# Mutating an antibody Fv against a stress-response A/B barrel protein

The target is a stress-response A/B barrel domain-containing protein from the Terrabacteria group; the sequence used may be a single domain of it.

Target sequence: MSGVTHVVLVQWNADGDRSAEADSLAREHLTKIEGVLSVQSGASVSTEGKEGDFDWMLVVEFRDRESLAAYLPHPSHEPVGQFIGAGSQHVVVFDIDQS

Starting Fv: VH: QVQLVQSGAEVKKPGASVKVSCKASGYTFTNFDINWMRQAPGQGLEWMGWIDPEDGDTTYADKFQGRVTFTLDTSISTAYMELSRLRSDDTAVYYCARPLWGIRTIAYWGQGTLVTVSS VL: DVVMTQSPLSLPVTLGQPASISCRSSQSLFDDYGKNNLHWYLQKPGQSPQLLIYLASYRRSGVPDRFSGSGSGTDFTLKISRVEAEDVGVYYCMQDYQPPYTFGQGTKLEIK

Here is the predicted structure of the unmutated complex.
Amino acid sequence: MSGVTHVVLVQWNADGDRSAEADSLAREHLTKIEGVLSVQSGASVSTEGKEGDFDWMLVVEFRDRESLAAYLPHPSHEPVGQFIGAGSQHVVVFDIDQS
Amino acid sequence: QVQLVQSGAEVKKPGASVKVSCKASGYTFTNFDINWMRQAPGQGLEWMGWIDPEDGDTTYADKFQGRVTFTLDTSISTAYMELSRLRSDDTAVYYCARPLWGIRTIAYWGQGTLVTVSS
Amino acid sequence: DVVMTQSPLSLPVTLGQPASISCRSSQSLFDDYGKNNLHWYLQKPGQSPQLLIYLASYRRSGVPDRFSGSGSGTDFTLKISRVEAEDVGVYYCMQDYQPPYTFGQGTKLEIK
């Protein structure tokens, strides 16, 4: 059985850094979605300087691909999606199967 | 909050063109497609197409291909729909709309722009 | 094009009673990701459409729980468990399974 790792990188727009609020919303809302196993997020702690202008990362672990497919349309995702849509300048999403 | 504010009503003669604007606020304009719909008086809704504000890519419903153009001005978070060679059956309320995050389901609508085409 | 057929087209309802609206598509709206690409909108008099139910059965945030959607493939139903005066307007089903995206003809709900 193969879980899925869902990674989202966000660059906030000129209105300001919203990482603390995004952390709170992700933790509050995304953990309610069936098939979400864990939610982690935060700013980079890297010293390499390779963040590529991204400010914030979200990592969601899913039980399976069906759970990932149900995630974006789930009503509990809407507050997080609206918040990211309102404040982000760029967003990159990368999903992988867990081995 | 998310708002899509459209330009005001227009009265046009057959053969003219009309350009409707749709100014977005409350979100990052380039994160969401803009869809265009219309509704003739007393009639149902008709999808006209969409534009991706990130790269300017467009899809037009075949019925409007060759007469409609979607454009953008990302510096002012505004989308435009231009319809040319107007005829009386183009009289309708025109709507811009934006989807939910991460799926294509249309969720946020402008207030509509009445375009009247009469001779 | 995918043809969306609603019934009834006119729906007079007594306040507090249930209402049901049917939508049938000319082809299946069920996709390879397991979703039915069918959505329900309410257009109140003088207003823009508002999304009520999406992907057949998800209720949009802020929509009262007396609204529910069901169905799969080609046959879909919107139900209102207890009609209120604010529910008056025209209800549309809509598919975004494939372009051109198409709407049903609309169902006008009114209080009798």
């Amino acid at each position: 059985m193969s879980g899925v790792t869902h990674v989202v990188l966000v660059q906030w727009n000129a209105d300001g850094d919203r990482s603390a609020e995004a952390d709170s919303l992700a933790r509050e809302h995304l953990t309610k979605i069936e098939g979400v196993l864990s939610v982690q997020s935060g700013a980079s702690v890297s010293t390499e300087g390779k963040e590529g202008d991204f400010d914030w990362m979200l990592v969601v672990e899913f039980r399976d691909r069906e759970s990932l497919a149900a995630y974006l349309p789930h009503p509990s995702h809407e507050p997080v999606g609206q918040f990211i849509g309102a404040g982000s300048q760029h967003v990159v999403v990368f999903d992988i199967d867990q081995s | 909050q998310v708002q899509l504010v459209q330009s005001g009503a227009e009265v046009k003669k057959p053969g003219a063109s009309v350009k409707v604007s749709c100014k977005a606020s409350g979100y990052t304009f380039t994160n969401f497609d803009i869809n265009w719909m219309r509704q003739a008086p007393g009639q149902g809704l008709e999808w006209m197409g969409w534009i991706d504000p990130e790269d300017g890519d467009t899809t037009y419903a075949d019925k409007f291909q060759g007469r409609v153009t979607f454009t953008l001005d990302t510096s002012i978070s505004t989308a435009y729909m231009e319809l040319s060679r107007l005829r009386s059956d183009d009289t309708a309320v025109y709507y811009c709309a934006r989807p939910l995050w991460g799926i294509r389901t249309i969720a946020y609508w402008g207030q509509g722009t009445l375009v009247t085409v009469s001779s | 094009d995918v043809v969306m057929t609603q019934s009834p087209l006119s729906l007079p309802v007594t306040l507090g009673q249930p209402a049901s609206i049917s939508c049938r598509s000319s082809q299946s709206l069920f996709d390879d990701y397991g979703k039915n690409n069918l959505h329900w909108y309410l257009q109140k008099p003088g207003q823009s459409p508002q999304l009520l139910i999406y992907l057949a059965s998800y209720r949009r945030s802020g929509v009262p729980d007396r609204f529910s959607g069901s169905g799969s493939g080609t046959d879909f139903t919107l139900k209102i468990s207890r009609v209120e005066a604010e529910d008056v307007g025209v209800y549309y089903c809509m598919q975004d399974y494939q372009p051109p995206y198409t709407f049903g003809q609309g169902t006008k709900l009114e209080i009798k």

The site is mainly a stretch of helices and loops running from target Ala69 to the strand residue Val91, together with Asn13 in a separate loop. Numbering is sequential along each chain and follows no antibody scheme. All structures and binding effects here are computed estimates that await experimental testing. Each step mutates the incumbent, the best design so far.

## Step 1

Heavy-chain Tyr27Ser with light-chain Lys35Val and Arg60Asn is disfavored by the calculation. In the incumbent, Arg60 forms a salt bridge with target Glu78, while Tyr27 and Lys35 only graze the target. The variant has no reliable pose, so loss of that charge pair is only a plausible cause.

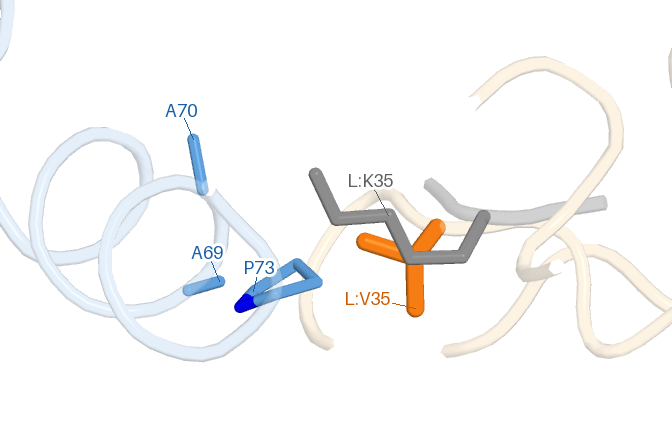
Light-chain Lys35Val, old side chain gray and new orange, with target Ala69, Ala70 and Pro73 in blue. Throughout, dashed lines are the polar contacts of just the one model drawn; the description keeps to bonds found in a majority of the models.

## Step 2

Heavy-chain Trp101Gly plus light-chain Arg59Ile and Ser61Lys is strongly disfavored. Trp101, in CDR-H3, lies against target Gly81, Ile84, Gly85 and Val91, where the glycines leave room for a broad ring. Removing it probably empties this patch, although the variant cannot be placed with confidence.

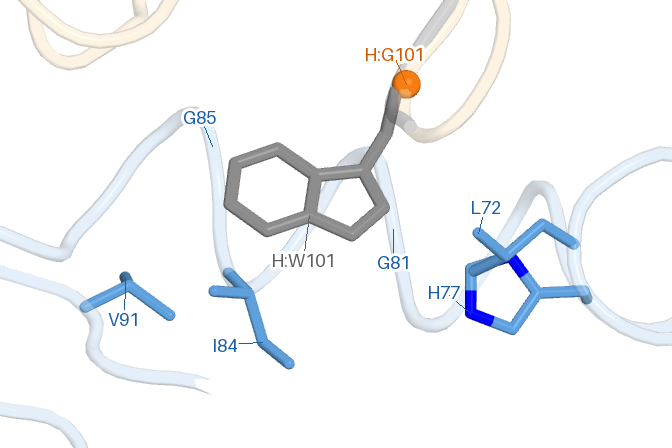
Heavy-chain Trp101Gly, laid onto the earlier pose, with target Leu72, His77, Gly81, Ile84, Gly85 and Val91.

## Step 3

The mutations are heavy-chain Leu100Gly and light-chain Lys35Tyr and Asn37Tyr, and the calculation disfavors them. Leu100 rests against target Glu78, whereas the light-chain positions make little or no contact. Lost packing or added aromatic bulk could be responsible; the pose is too uncertain to tell.

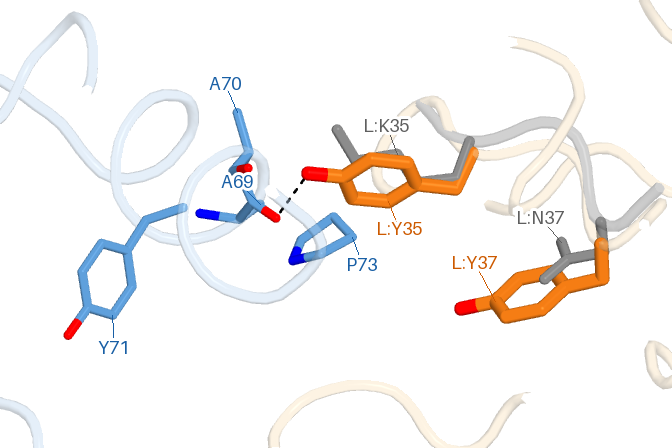
Light-chain Lys35Tyr and Asn37Tyr with target Ala69, Ala70, Tyr71 and Pro73.

## Step 4

Together, heavy-chain Asn31Ser and Tyr108Arg and light-chain Tyr54Ala are strongly disfavored. Each replaces a residue that hydrogen-bonds to the target: Asn31 to Ser88 and the Gly85 backbone, Tyr108 to Gln82, and Tyr54 to the Pro73 backbone. Such bonds depend on reach and direction, which the replacements probably fail to match. No dependable pose emerges, and the starting design remains the incumbent.

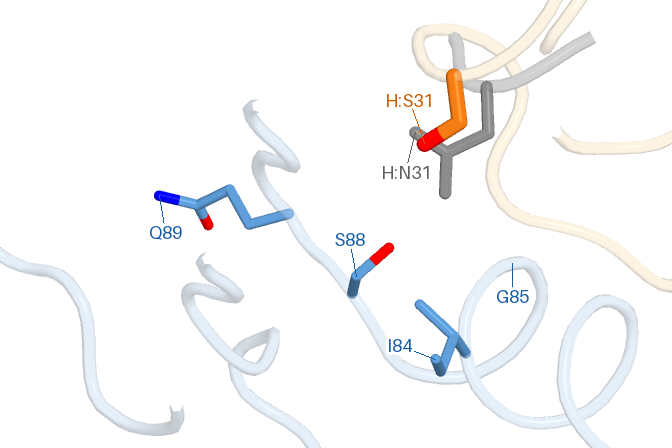
Heavy-chain Asn31Ser with target Ile84, Gly85, Ser88 and Gln89.

## Step 5

Heavy-chain Tyr27Met with light-chain Ser61Phe is strongly favored and becomes the incumbent. Ser61, in CDR-L2, only brushes target Glu78, but phenylalanine packs against His29, Glu78 and Pro79. In CDR-H1, Met27 settles onto target Ala86, which tyrosine hardly reaches. Burying more surface at both places likely helps, though neither mutation is tested alone.

Heavy-chain Thr28 also moves its backbone hydrogen bond from target Gly85 to Ala86, and heavy-chain Tyr108 gains a hydrogen bond to target Glu78.

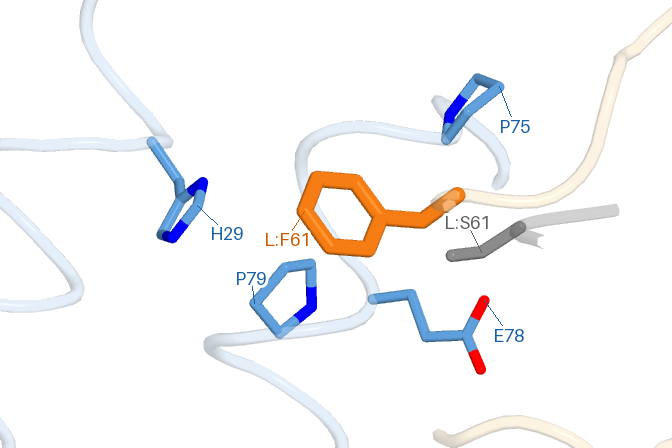
Light-chain Ser61Phe with target His29, Pro75, Glu78 and Pro79.

## Step 6

Heavy-chain Ile103Met joins light-chain Lys35Phe and Tyr54His; the calculation favors the set, and all three carry forward. They surround target Pro73, whose ring offers a nonpolar face. Met103 keeps the packing there, and the framework residue His54 keeps both packing and the backbone hydrogen bond. Phe35 turns a glancing contact into packing on target Ala69 and Pro73, a possible source of the gain. Elsewhere, light-chain Phe61 adds a backbone hydrogen bond to target Glu78, while light-chain Tyr58 loses its packing on Pro75.

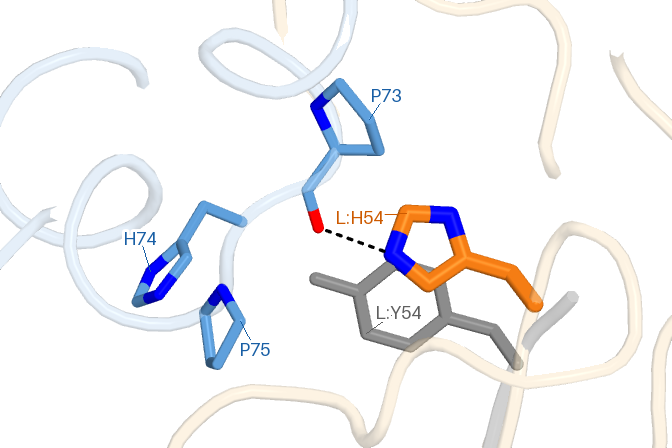
Light-chain Tyr54His with target Pro73, His74 and Pro75.

## Step 7

Heavy-chain Gly102Trp with light-chain His54Leu and Phe61Met is disfavored. Trp102 gains broad packing and hydrogen bonds to target Leu72 and His77, but the pose shifts, and heavy-chain Thr28 and Asn31 lose bonds to the target backbone. Leu54 cannot hydrogen-bond to target Pro73, and Met61 gives up His29 and Pro75. The new contacts apparently do not repay these losses.

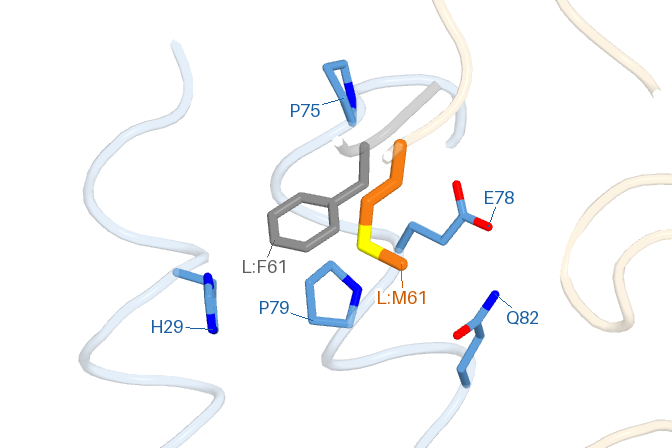
Light-chain Phe61Met with target His29, Pro75, Glu78, Pro79 and Gln82.

## Step 8

Pairing heavy-chain Tyr108Phe with light-chain His54Trp is strongly disfavored by the calculation. Both rings still pack, but Phe108 lacks the hydroxyl that bonds to target Glu78, and Trp54 makes no bond to the Pro73 backbone. Heavy-chain Met103 and light-chain Phe35 also lose packing. Aromatic bulk alone seems insufficient here.

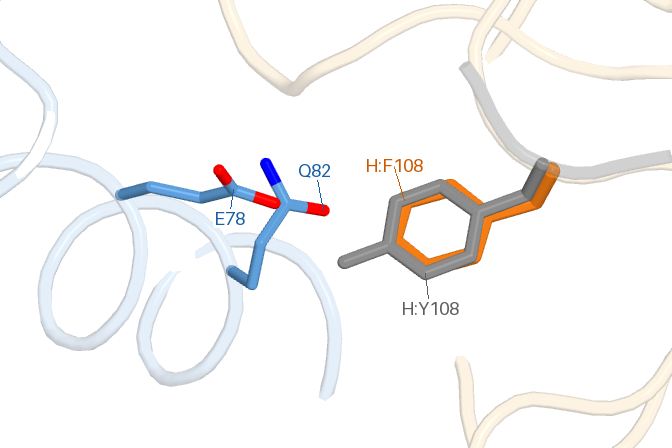
Heavy-chain Tyr108Phe with target Glu78 and Gln82.

## Step 9

Heavy-chain Gly26Ser and Glu54Asp with light-chain Arg59Ser are favored, giving a new incumbent. Heavy-chain position 26 still skims target Ala86, and Asp54, like the glutamate, has no stable contact. Ser59 lightly touches target Pro73 as well as Pro75. These peripheral contacts do not explain the gain.

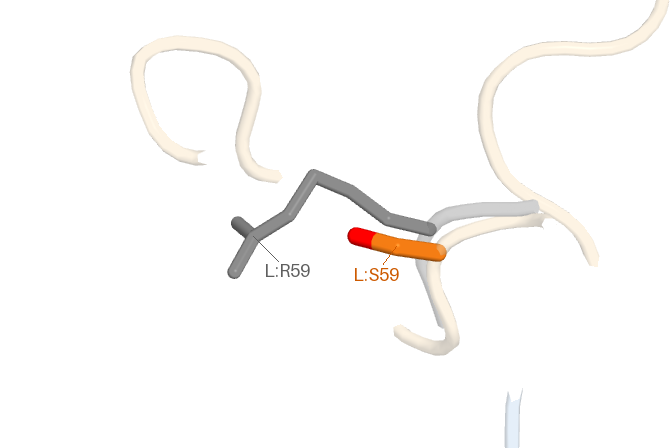
Light-chain Arg59Ser, with no target residue near enough to draw.

## Step 10

The light chain takes Ser59Arg, Arg60Tyr and Phe61Ser, which the calculation strongly disfavors. Tyr60 lies against target Glu78 but cannot form the salt bridge, and Ser61 keeps only Glu78 from the patch phenylalanine covers. Heavy-chain Leu100 also loses its packing on that glutamate. Both charge pairing and burial probably suffer.

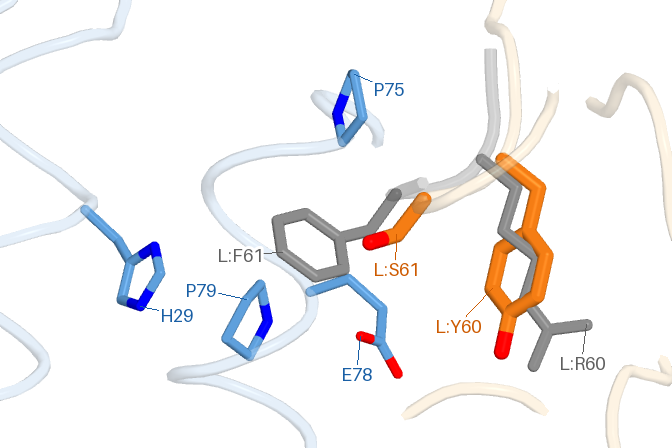
Light-chain Phe61Ser and Arg60Tyr with target His29, Pro75, Glu78 and Pro79.

## Step 11

Light-chain Ser59Arg, Arg60Ser and Phe61Leu are strongly disfavored. All three new residues merely graze target Glu78. An arginine at 59 does not recover the salt bridge lost at 60, and leucine, though hydrophobic, does not reproduce the ring's packing. Placement and shape appear to matter as well as chemical class.

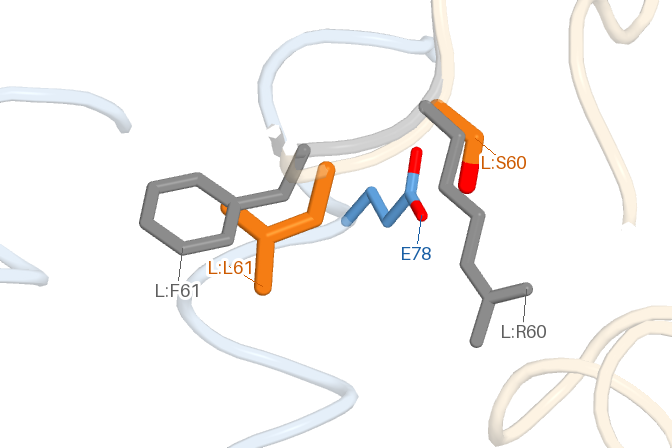
Light-chain Phe61Leu and Arg60Ser with target Glu78, the old binder laid onto the new pose.

## Step 12

Heavy-chain Asn31Tyr and Gly102Phe come with light-chain Phe35Leu, and the result is strongly disfavored. Tyr31 loses the hydrogen bonds to target Gly85 and Ser88, and Leu35 leaves Pro73. Phe102 gains packing on target Gly81, Ile84 and Gly85, but heavy-chain Met27 and Thr28 lose contacts with Ala86, and Thr28 its bond to Asn13. As in step 7, added bulk may dislodge CDR-H1.

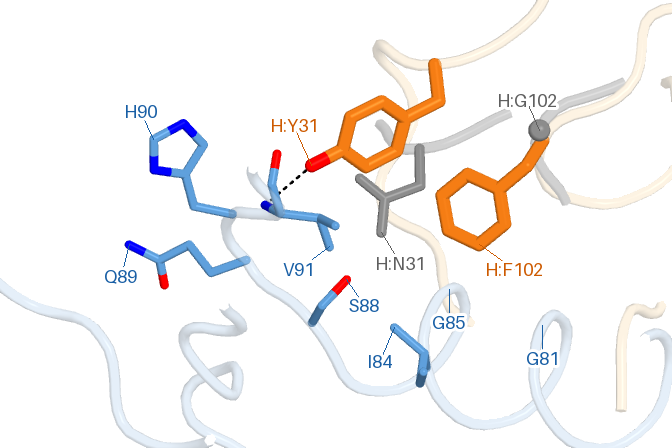
Heavy-chain Asn31Tyr and Gly102Phe with target Gly81, Ile84, Gly85 and Ser88 through Val91.

## Step 13

For light-chain His54Tyr, Arg60Ala and Phe61Ser, the calculation is strongly unfavorable. Tyr54 preserves the interactions with target Pro73, but Ala60 has no lasting contact and Ser61 scarcely reaches Glu78. The missing salt bridge and ring packing are the likelier causes.

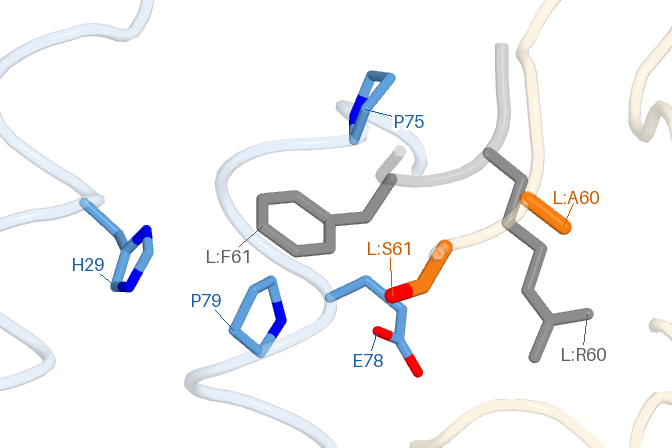
Light-chain Phe61Ser and Arg60Ala with target His29, Pro75, Glu78 and Pro79.

## Step 14

Heavy-chain Trp101Phe and Met103Ile plus light-chain His54Tyr are strongly disfavored. Phe101 still covers target Gly81, Ile84 and Gly85 but falls short of Val91, suggesting that the larger indole fits better. Ile103 and Tyr54 retain their contacts with target Pro73. However, light-chain Tyr58 and Phe61 lose packing on target Ala70 and Pro75, respectively, so the cost may be shared.

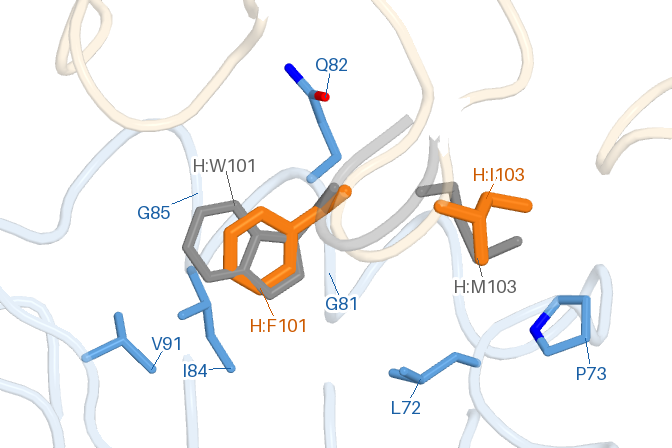
Heavy-chain Trp101Phe and Met103Ile with target residues including Pro73, Gly81, Ile84, Gly85 and Val91.

## Step 15

This step makes light-chain Ser59Asp, Arg60Ser and Phe61Ile, and the calculation strongly disfavors it. Ser60 hydrogen-bonds to target Glu78, but a neutral bond is probably a poor substitute for the salt bridge. Ile61 holds target Glu78 and Pro79 while losing His29 and Pro75, as methionine does in step 7. Asp59 stays peripheral.

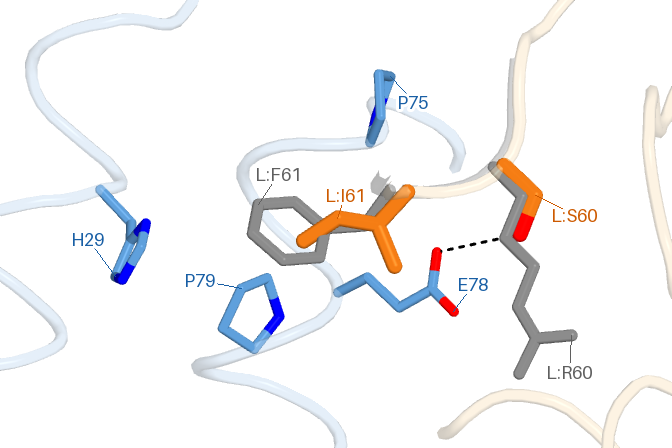
Light-chain Phe61Ile and Arg60Ser with target His29, Pro75, Glu78 and Pro79.

## Step 16

Heavy-chain Asn31Pro with light-chain Tyr58Thr is strongly disfavored. Proline lacks the amide that bonds to target Gly85 and Ser88, and it restricts the loop backbone. Threonine is probably too short to replace tyrosine against target Ala70 and Pro73. Without a trustworthy pose, both explanations remain tentative.

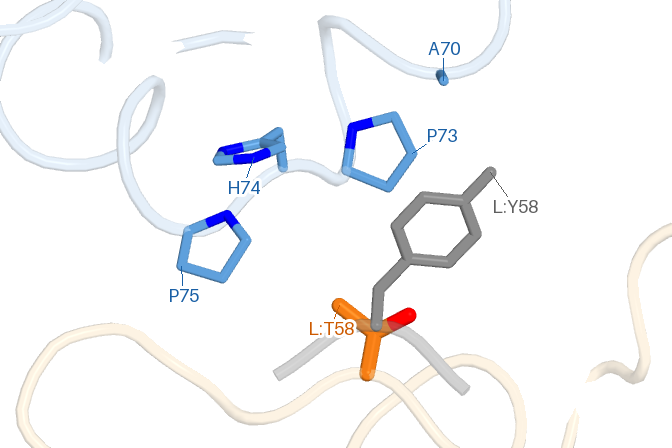
Light-chain Tyr58Thr with target Ala70, Pro73, His74 and Pro75.

## Step 17

Combining heavy-chain Ser26Gly with light-chain Ser59Arg and Arg60Tyr is strongly disfavored. Tyr60 trades the salt bridge with target Glu78 for packing, and heavy-chain Met27 and Leu100 lose their packing on target Ala86 and Glu78. Because light-chain Phe61 is retained, this strengthens the case for Arg60, although the two reversals of step 9 may contribute.

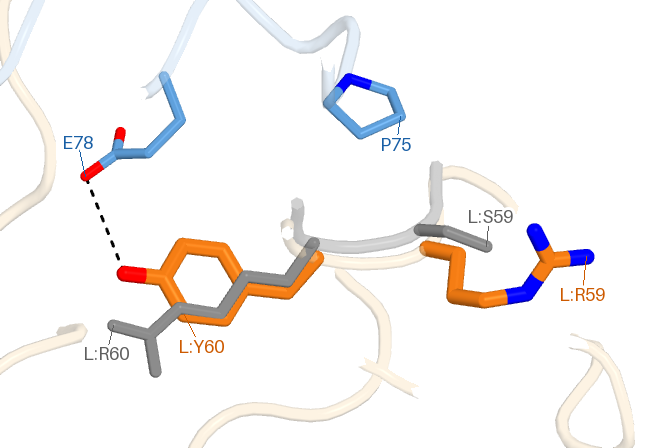
Light-chain Arg60Tyr and Ser59Arg with target Pro75 and Glu78.

## Step 18

Heavy-chain Met27Tyr and light-chain Phe35Tyr and His54Tyr are strongly disfavored by the calculation. The tyrosines keep the existing contacts with target Ala86 and Pro73, and Tyr35 adds a hydrogen bond to the Ala69 backbone. Light-chain Tyr58 loses its packing on target Ala70, but the contacts hardly account for so large a drop.

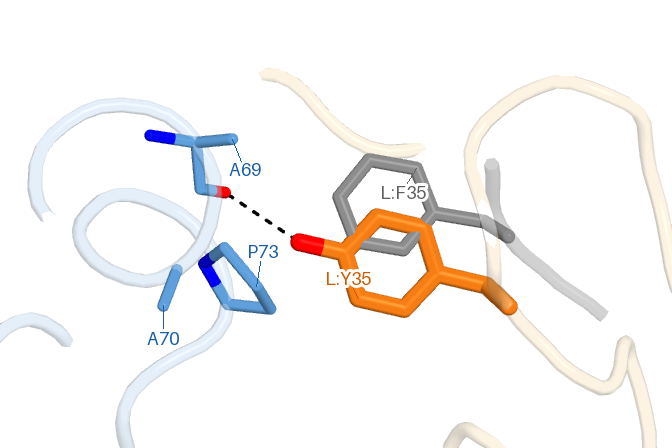
Light-chain Phe35Tyr with target Ala69, Ala70 and Pro73.

## The resulting design

The incumbent from step 9 is the best overall and is strongly favored over the start, with a confidently predicted interface. It carries heavy-chain Gly26Ser, Tyr27Met, Glu54Asp and Ile103Met, and light-chain Lys35Phe, Tyr54His, Arg59Ser and Ser61Phe.

Final Fv: VH: QVQLVQSGAEVKKPGASVKVSCKASSMTFTNFDINWMRQAPGQGLEWMGWIDPDDGDTTYADKFQGRVTFTLDTSISTAYMELSRLRSDDTAVYYCARPLWGMRTIAYWGQGTLVTVSS VL: DVVMTQSPLSLPVTLGQPASISCRSSQSLFDDYGFNNLHWYLQKPGQSPQLLIHLASYSRFGVPDRFSGSGSGTDFTLKISRVEAEDVGVYYCMQDYQPPYTFGQGTKLEIK

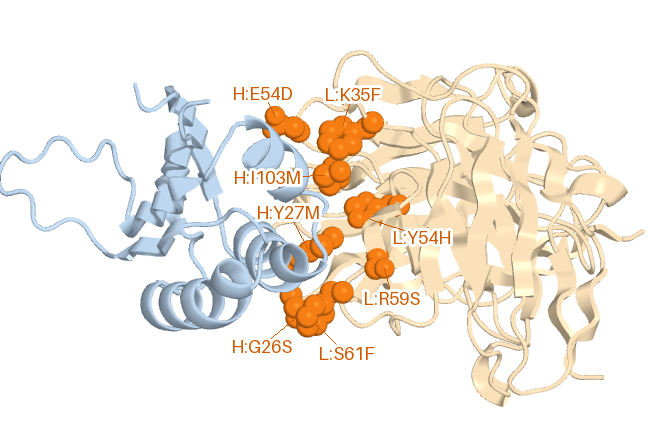
The final complex, target pale blue and binder pale orange, with side chains that differ from the start as orange spheres.

## What this target wants from a binder

Every step changes several residues, so preferences at single positions are inferred. Around target Glu78, the predictions favor a positive charge at light-chain Arg60, beside an aromatic Phe61 that spans target His29, Pro75 and Pro79. Heavy-chain Leu100 adds packing, and Tyr108 a hydrogen-bonding hydroxyl.

Around target Pro73, they favor nonpolar packing from heavy-chain Met103 and light-chain Phe35, Leu55 and Tyr58, with light-chain His54 bonding to the backbone. From target Gly81 to Val91, they favor the broad ring of heavy-chain Trp101, with Met27 for packing and the compact, polar Thr28 and Asn31 for hydrogen bonds.

The predictions argue against designs that neutralize light-chain Arg60, replace the rings of light-chain Phe61 or heavy-chain Trp101, or strip out these hydrogen-bonding groups. They also disfavor both designs with a large ring at heavy-chain position 102, where new packing comes alongside lost bonds in CDR-H1.